# Mutations in an antibody Fv against a DivIVA domain-containing protein

The target was the DivIVA domain-containing protein of *Actinoplanes missouriensis*.

Target sequence: MTSTFTVVLRGYDRDRVDQLLGEVEAAVASADPVKRESARRRLLDPDLVVVLRGYARDEVDAALKEAAQRLSDA

Starting Fv, numbered sequentially along each chain: VH: EVQLVESGGGLVQPGGSLRLSCAASGFTFSSILMTWVRQAPGKGLEWVSVIFPDGGTEYADSVKGRFTISRHNSKNTLFLQMNSLRAEDTAVYYCARVDDDDSYDVWGQGTTVTVSS VL: DIQMTQSPSSLSASVGDRVTITCRASQSISSRLNWYQQKPGKAPKLLIFAASNLHTGAPSRFSGSGSGTDFTLTISSLQPEDFATYYCQQSGYRLYSTFGQGTKLEIK

A model of the two together, with the target as the first chain:
């Protein structure tokens, strides 16, 4: 599921955000504890990079926080 | 037609100063990122600085503190103020436009700066 | 800092040859890699952006590939006007830019 974030100056690299959120969404939908743990570790160190034009950092940060909560919920 | 024309190059002694200009035409200058790139004789391309539409700036470490990029949006002009010049600053200086893909899609023809005693 | 290393530094080839130039980034830059052509005494000219997209007006014999750290520029059938120096560039990663050292292509 592709989320549409605002593209702004000095935002996060869109490819890295899309890859991270894709992995997390797959993990949230999975009953596989290995996939869920892998996604959770990824969120602790997401390796997002600021670029000249990218996704609004506040919007992405909020989406990652929501995703982390969903991984924690039973 | 999109065009960029640099000017202001010349011969200057070490420790001196020089101001480069880049006249832009054929696009909405105030909404576009602009950059300076230099090329020393017989050498490759080296990024120098970028300026955002909102006036934010970034510099290569080699020029930080000595060079200042600026823009005058109503005159469609980009500037590079170069202070405390050194022999290693000798180069052709290009201005370029930074497109939405973060590529440099339009370049000027360059202006030559020579720093020599 | 991200360093960009091109290979080879120079090469000679004949008209009609397939030519491949590589560029390696010291860390992953996703697909944020551009290729430029520069002829003597002229400004650089954009050929490829975002690793693989041909810039408008660039000849279709040019193509780019790769992502992450390893990138390739290919000229499918070398023409006499392709004598030039080619540069790769990572653009805007951590808000700065880095060029490779260049590859000089000479036509036999």
């Amino acid at each position: 599921m592709t989320s549409t974030f605002t593209v702004v100056l000095r935002g996060y690299d869109r490819d890295r955000v899309d890859q991270l959120l894709g992995e997390v969404e797959a993990a949230v939908a999975s009953a596989d504890p290995v996939k869920r743990e892998s996604a959770r570790r990824r969120l602790l160190d997401p390796d997002l990079v600021v670029v000249l034009r990218g996704y609004a950092r506040d919007e992405v940060d909020a989406a990652l926080k929501e995703a982390a909560q969903r991984l924690s919920d039973a | 037609e999109v065009q960029l024309v640099e000017s202001g190059g010349g011969l200057v002694q070490p420790g001196g100063s020089l101001r480069l200009s880049c006249a832009a035409s054929g696009f909405t200058f105030s909404s576009i990122l602009m950059t300076w790139v230099r090329q020393a004789p017989g050498k490759g391309l080296e990024w120098v600085s970028v300026i955002f539409p909102d006036g934010g700036t970034e510099y290569a470490d080699s020029v930080k503190g000595r060079f200042t990029i600026s823009r005058h949006n109503s005159k469609n002009t980009l500037f590079l103020q170069m202070n405390s010049l050194r022999a290693e600053d000798t180069a052709v200086y290009y201005c370029a436009r930074v497109d939405d893909d973060d590529s440099y899609d339009v370049w000027g023809q360059g202006t030559t700066v020579t720093v020599s005693s | 800092d991200i360093q960009m290393t091109q290979s080879p530094s120079s090469l000679s080839a004949s008209v009609g040859d397939r030519v491949t130039i590589t560029c390696r980034a010291s860390q992953s830059i996703s697909s944020r890699l551009n290729w430029y052509q520069q002829k003597p005494g002229k400004a650089p000219k954009l050929l490829i952006f975002a690793a693989s997209n041909l810039h408008t007006g660039a000849p279709s014999r040019f193509s780019g590939s790769g992502s992450g750290t390893d990138f390739t520029l290919t000229i499918s059938s070398l023409q006499p006007e392709d004598f030039a120096t080619y540069y790769c560039q990572q653009s805007g990663y951590r808000l700065y830019s880095t060029f490779g050292q260049g590859t000089k292509l000479e036509i036999k």

All structures and effects on binding described here were computed, and none was measured experimentally.

## Trial 1: VH Asp102→Phe and VL Ser30→His

Combining VH Asp102→Phe in CDR-H3 with VL Ser30→His in CDR-L1 decreased predicted affinity sharply. The aspartate had lain against target Leu52 and formed a salt bridge with target Arg53, while the serine had hydrogen-bonded to target Asp13. The variant could not be placed reliably on the target. Losing either polar contact might have contributed, but the two effects could not be separated.

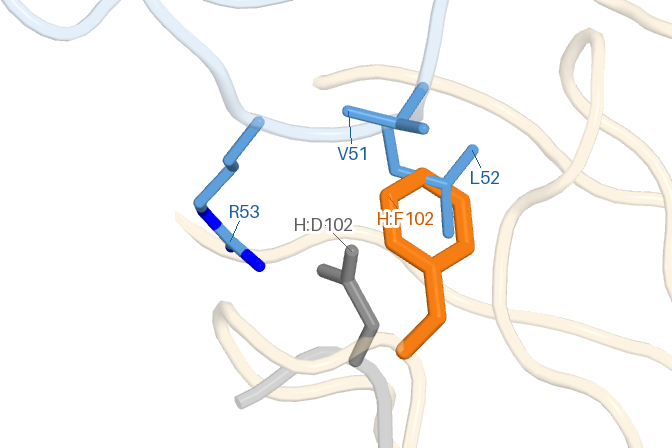
VH Asp102→Phe overlaid on the earlier pose, with the old side chain gray, the new one orange and target Val51, Leu52 and Arg53 blue. Only one of the repeated predictions is pictured each time, with dashes for its possible hydrogen bonds; a bond that most other predictions lack is treated as absent in the text.

## Trial 2: VH Gly56→Tyr

With VH Gly56→Tyr in CDR-H2, predicted affinity increased over the starting design. Glycine had only grazed target Arg10, whereas tyrosine packed against it. An aromatic ring offers a broad surface to arginine's long chain and flat charged group, which probably explained the gain. This variant became the running best.

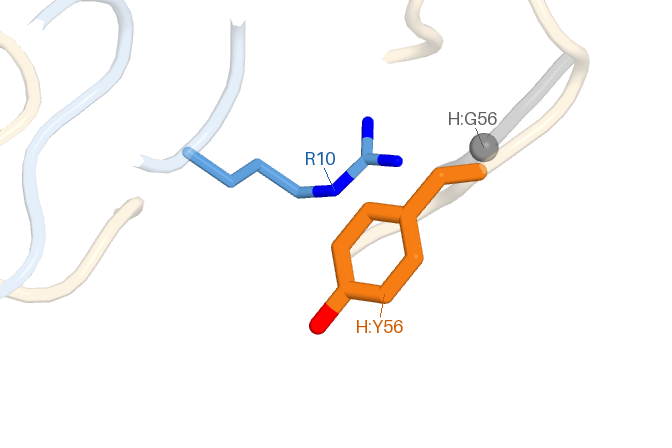
VH Gly56→Tyr beside target Arg10.

## Trial 3: VL Leu95→Lys

VL Leu95→Lys in CDR-L3 caused a large decrease in predicted affinity. Leucine had nestled among target Arg10, Val50, Val51 and Leu52, and no dependable binding mode emerged with lysine. A positive charge was presumably costly among three hydrophobic residues and beside an arginine.

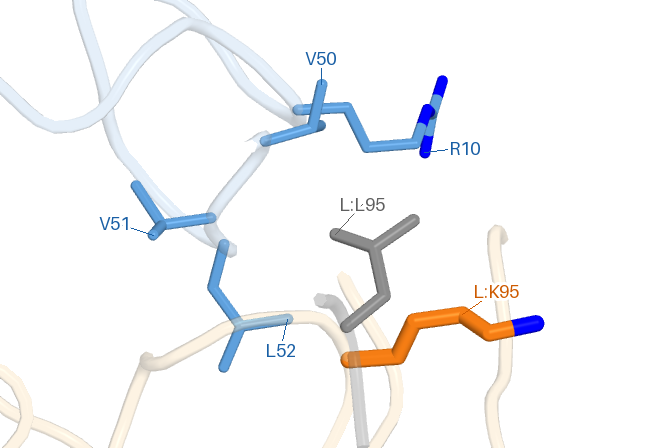
VL Leu95→Lys with target Arg10, Val50, Val51 and Leu52.

## Trial 4: VL Tyr93→Gln and VL Leu95→Ser

When VL Tyr93→Gln and VL Leu95→Ser were made together in CDR-L3, predicted affinity decreased steeply. Tyrosine had hydrogen-bonded to target Arg16 and touched target Val49, next to the stretch covered by leucine. The variant's position on the target was uncertain. Two smaller, polar side chains probably covered this hydrophobic stretch poorly, although neither mutation was tested alone.

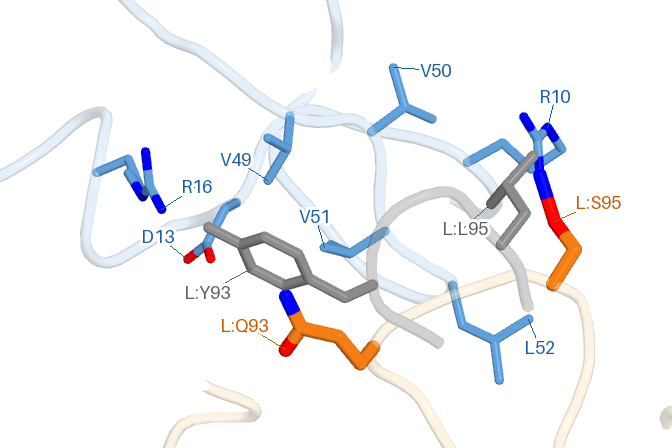
VL Tyr93→Gln and VL Leu95→Ser with target Arg10, Asp13, Arg16 and Val49 to Leu52.

## Trial 5: VL Arg94→Ser

The CDR-L3 mutation VL Arg94→Ser decreased predicted affinity. Arginine had rested on target Val49 and shared a main-chain hydrogen bond with target Val50, while serine kept only glancing contacts. VL Arg32, Tyr93 and Leu95 also lost some packing, and gains elsewhere evidently did not compensate. The loop may have shifted, though the contacts did not reveal why serine would move it.

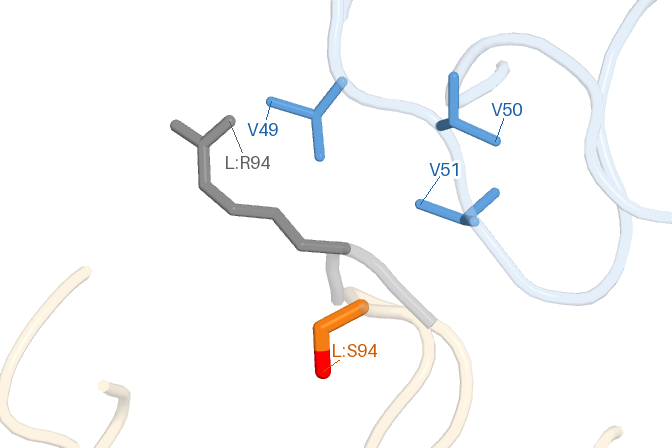
VL Arg94→Ser near target Val49, Val50 and Val51.

## Trial 6: VH Leu33→Ile and VH Asp102→Ile

Pairing VH Leu33→Ile in CDR-H1 with VH Asp102→Ile in CDR-H3 greatly decreased predicted affinity. Both original residues had contacted target Leu52, and the aspartate had also paired with target Arg53. No reliable complex was obtained. As in trial 1, the missing charge was a plausible cause, but isoleucine's branching near the backbone could also have disturbed either loop.

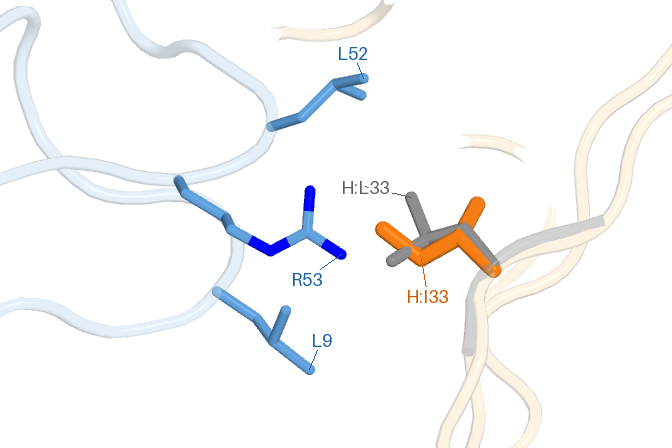
VH Leu33→Ile superimposed on the earlier pose, with target Leu9, Leu52 and Arg53.

## Trial 7: VL Arg94→Gly

VL Arg94→Gly left predicted affinity essentially unchanged and was not carried forward. Glycine gave up the contact with target Val49 but, unlike serine, preserved the main-chain hydrogen bond to target Val50. The comparison suggested that backbone geometry mattered more at this position than the arginine side chain.

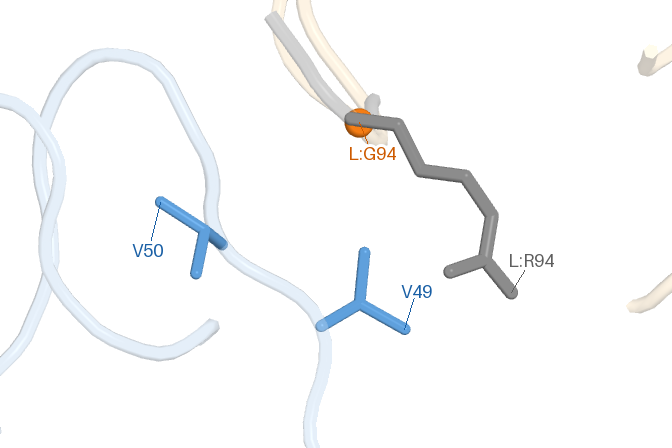
VL Arg94→Gly beside target Val49 and Val50.

## Trial 8: VH Asp54→Tyr

After VH Asp54→Tyr in CDR-H2, predicted affinity decreased. Aspartate had formed a salt bridge with target Arg10, whereas tyrosine found no lasting contact with the target. Although a ring had helped at nearby VH position 56, this site seemed to contribute through its negative charge.

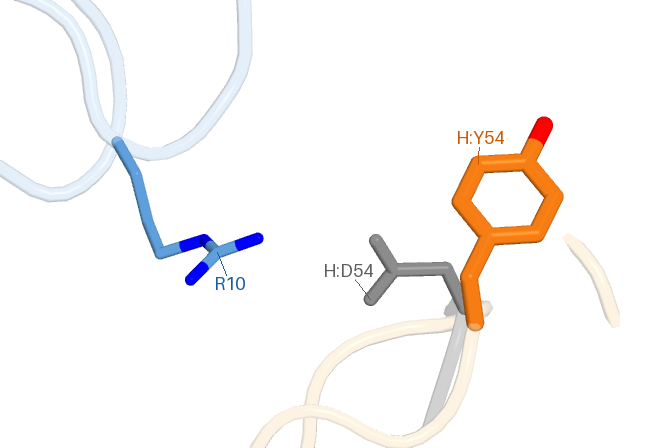
VH Asp54→Tyr with target Arg10.

## Trial 9: VH Asp102→Asn

The single CDR-H3 mutation VH Asp102→Asn produced a large decrease in predicted affinity. The variant could not be positioned with confidence, leaving its contacts unknown. Asparagine is close to aspartate in size and might still have fitted against target Leu52, but it cannot form a salt bridge with target Arg53. The result therefore pointed to a need for the charge, consistent with trials 1 and 6.

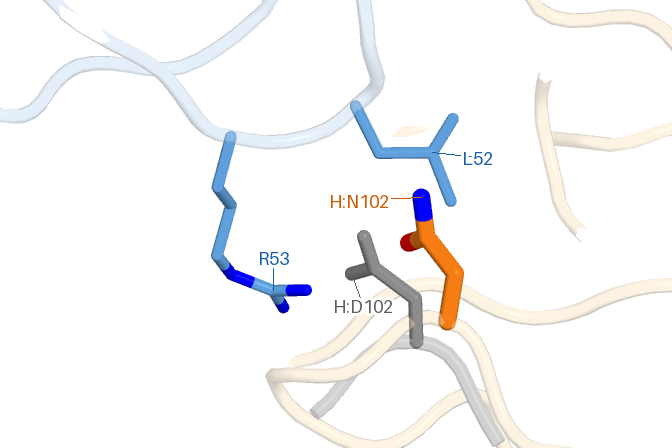
VH Asp102→Asn overlaid on the earlier pose, with target Leu52 and Arg53.

## Trial 10: VH Tyr56→Thr

VH Tyr56→Thr in CDR-H2 decreased predicted affinity. Threonine made a hydrogen bond to target Arg10 in place of the ring's packing. Since tyrosine had outperformed both glycine and threonine, broad contact appeared more valuable here than a hydrogen bond that water could also supply.

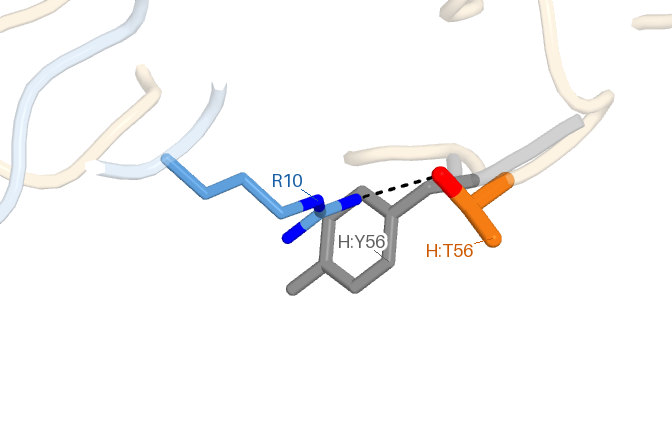
VH Tyr56→Thr next to target Arg10.

## Trial 11: VL Ser28→Asp and VL Tyr93→Trp

Together, VL Ser28→Asp in CDR-L1 and VL Tyr93→Trp in CDR-L3 increased predicted affinity. Serine had scarcely reached target Arg16, whereas aspartate made a backbone hydrogen bond to it. Tryptophan lost tyrosine's hydrogen bond to that arginine but spread across target Asp13, Arg16, Val49 and Val51. The larger ring, the acidic residue near an arginine, or both may have helped. Both mutations entered the running best.

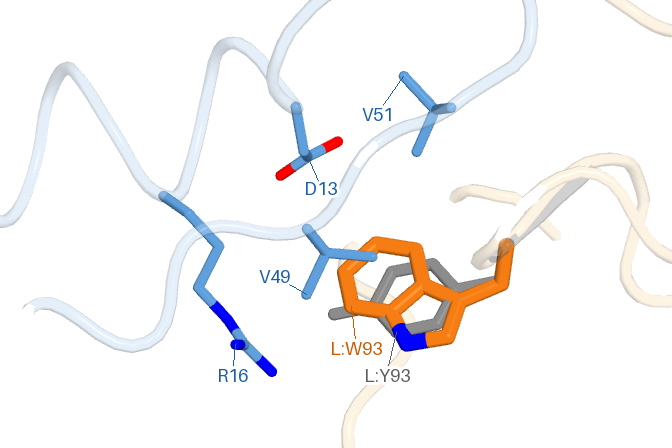
VL Tyr93→Trp among target Asp13, Arg16, Val49 and Val51.

## Trial 12: VL Gly92→Lys

With VL Gly92→Lys in CDR-L3, predicted affinity decreased sharply. Glycine had sat lightly against target Val50, Val51 and Leu52, and the lysine variant had no well-defined placement. There was probably little room for a long, charged side chain, or the loop may have needed glycine's conformational freedom.

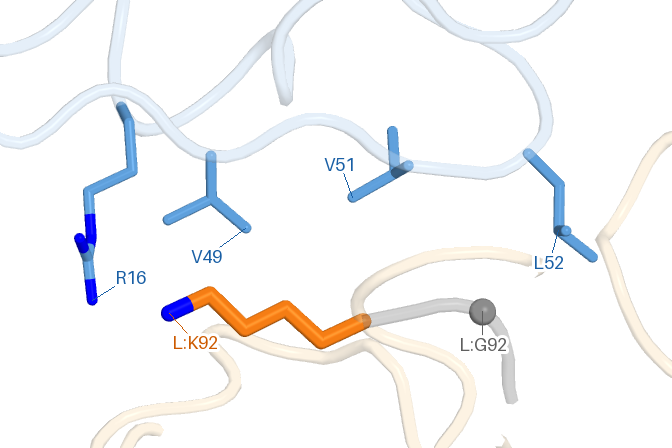
VL Gly92→Lys superimposed on the earlier pose, with target Arg16, Val49, Val51 and Leu52.

## Trial 13: VL Arg32→His

VL Arg32→His in CDR-L1 brought an increase in predicted affinity and joined the running best. Arginine had formed a salt bridge with target Asp13 and a hydrogen bond to the backbone of target Arg53, but lay close to the like charge of target Arg14. Histidine hydrogen-bonded to target Asp13 and retained the packing against target Val51.

Nearby, VL Asp28 gained a salt bridge with target Arg16, and VL Ser30 switched its hydrogen bond from target Asp13 to Asp15. The largely neutral histidine plausibly relieved repulsion and let the loop settle more favorably.

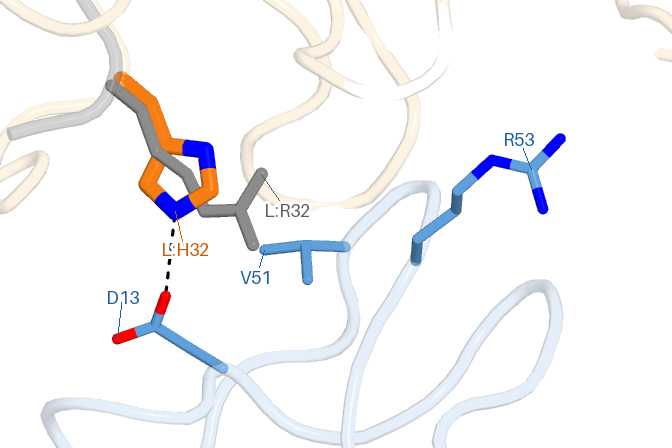
VL Arg32→His with target Asp13, Val51 and Arg53.

## Trial 14: VH Phe52→Ile

The CDR-H2 mutation VH Phe52→Ile greatly decreased predicted affinity. Phenylalanine had spanned target Leu9, Arg10 and Leu52, but isoleucine reached only the first two. A new main-chain hydrogen bond between VL Gly92 and target Leu52 did not make up the difference. Hydrophobicity without the ring's reach was apparently insufficient.

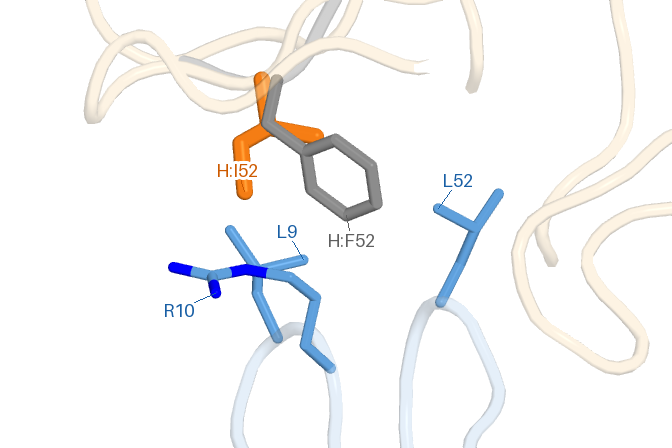
VH Phe52→Ile with target Leu9, Arg10 and Leu52.

## Trial 15: VL Ser91→Leu

After VL Ser91→Leu in CDR-L3, predicted affinity stayed about level, and the running best was retained. Leucine packed against target Leu52, which serine had only brushed, and VH Asp102 gained contact with target Arg53. The contacts did not explain why this extra packing brought no benefit.

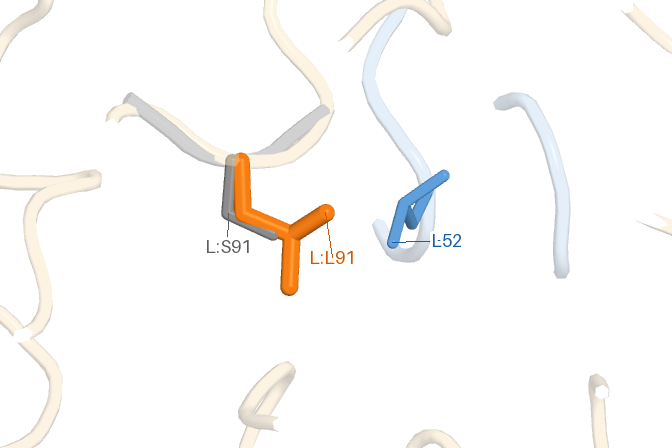
VL Ser91→Leu beside target Leu52.

## Trial 16: VH Phe52→Ala and VL Ser30→Phe

VH Phe52→Ala in CDR-H2 and VL Ser30→Phe in CDR-L1 jointly caused a steep decrease in predicted affinity. Alanine still touched target Leu9 but lost target Arg10 and Leu52. The new phenylalanine lay against target Asp15 and Arg16, replacing serine's hydrogen bond to the former. VL Asp28 also lost both its bonds to target Arg16, and VH Asp102 lost contact with target Leu52. Trial 14 made the missing VH ring a likely contributor, although disruption of CDR-L1 may have added to the cost.

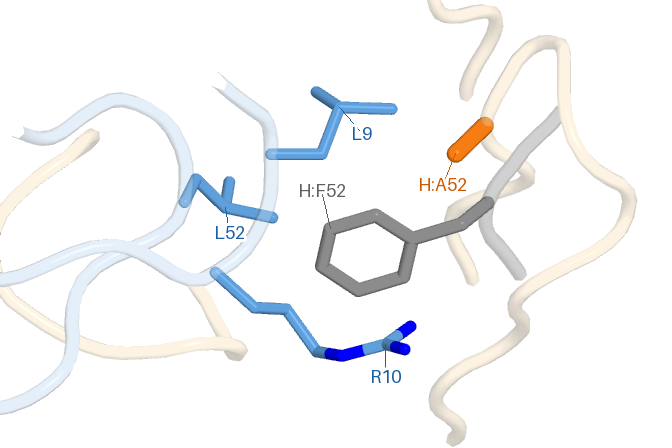
VH Phe52→Ala near target Leu9, Arg10 and Leu52.

## The final design: VH Gly56→Tyr with VL Ser28→Asp, Arg32→His and Tyr93→Trp

The best design overall emerged from trial 13. Its four mutations together gave a large increase in predicted affinity over the starting Fv, and its interface was modelled with moderate confidence.

Final sequence: VH: EVQLVESGGGLVQPGGSLRLSCAASGFTFSSILMTWVRQAPGKGLEWVSVIFPDGYTEYADSVKGRFTISRHNSKNTLFLQMNSLRAEDTAVYYCARVDDDDSYDVWGQGTTVTVSS VL: DIQMTQSPSSLSASVGDRVTITCRASQDISSHLNWYQQKPGKAPKLLIFAASNLHTGAPSRFSGSGSGTDFTLTISSLQPEDFATYYCQQSGWRLYSTFGQGTKLEIK

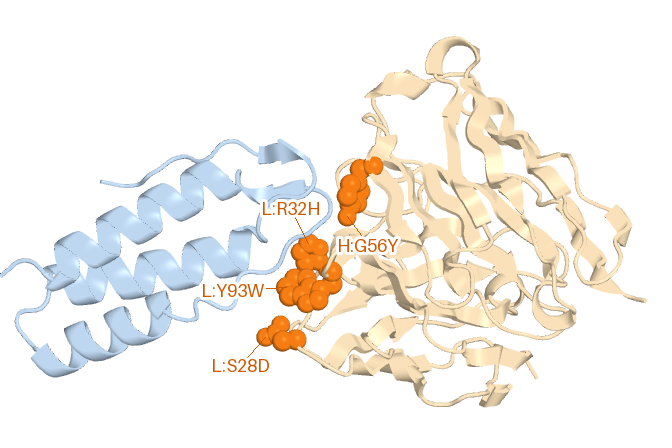
The final complex, with the target pale blue, the binder pale orange and the side chains that differ from the start as orange spheres.

The predictions favored a binder that covered target Leu9, Arg10 and Val49 to Leu52 with aromatic and hydrophobic side chains. VH Phe52 and VL Leu95 appeared central, supported by VH Tyr56, while VL position 94 seemed to need a backbone able to bond with target Val50.

Around this patch, they favored acidic residues facing arginines, with VH Asp54 at target Arg10 and VH Asp102 near target Arg53, although in the final model the latter salt bridge came from the untested VH Asp100. VL Asp28 and Trp93 were favored as a pair near target Arg16, and histidine was preferred to arginine at VL position 32.

The predictions argued against removing the charge of VH Asp54 or Asp102, exchanging the CDR-H2 rings for smaller side chains, and placing serine at VL position 94 or lysine at VL position 92 or 95.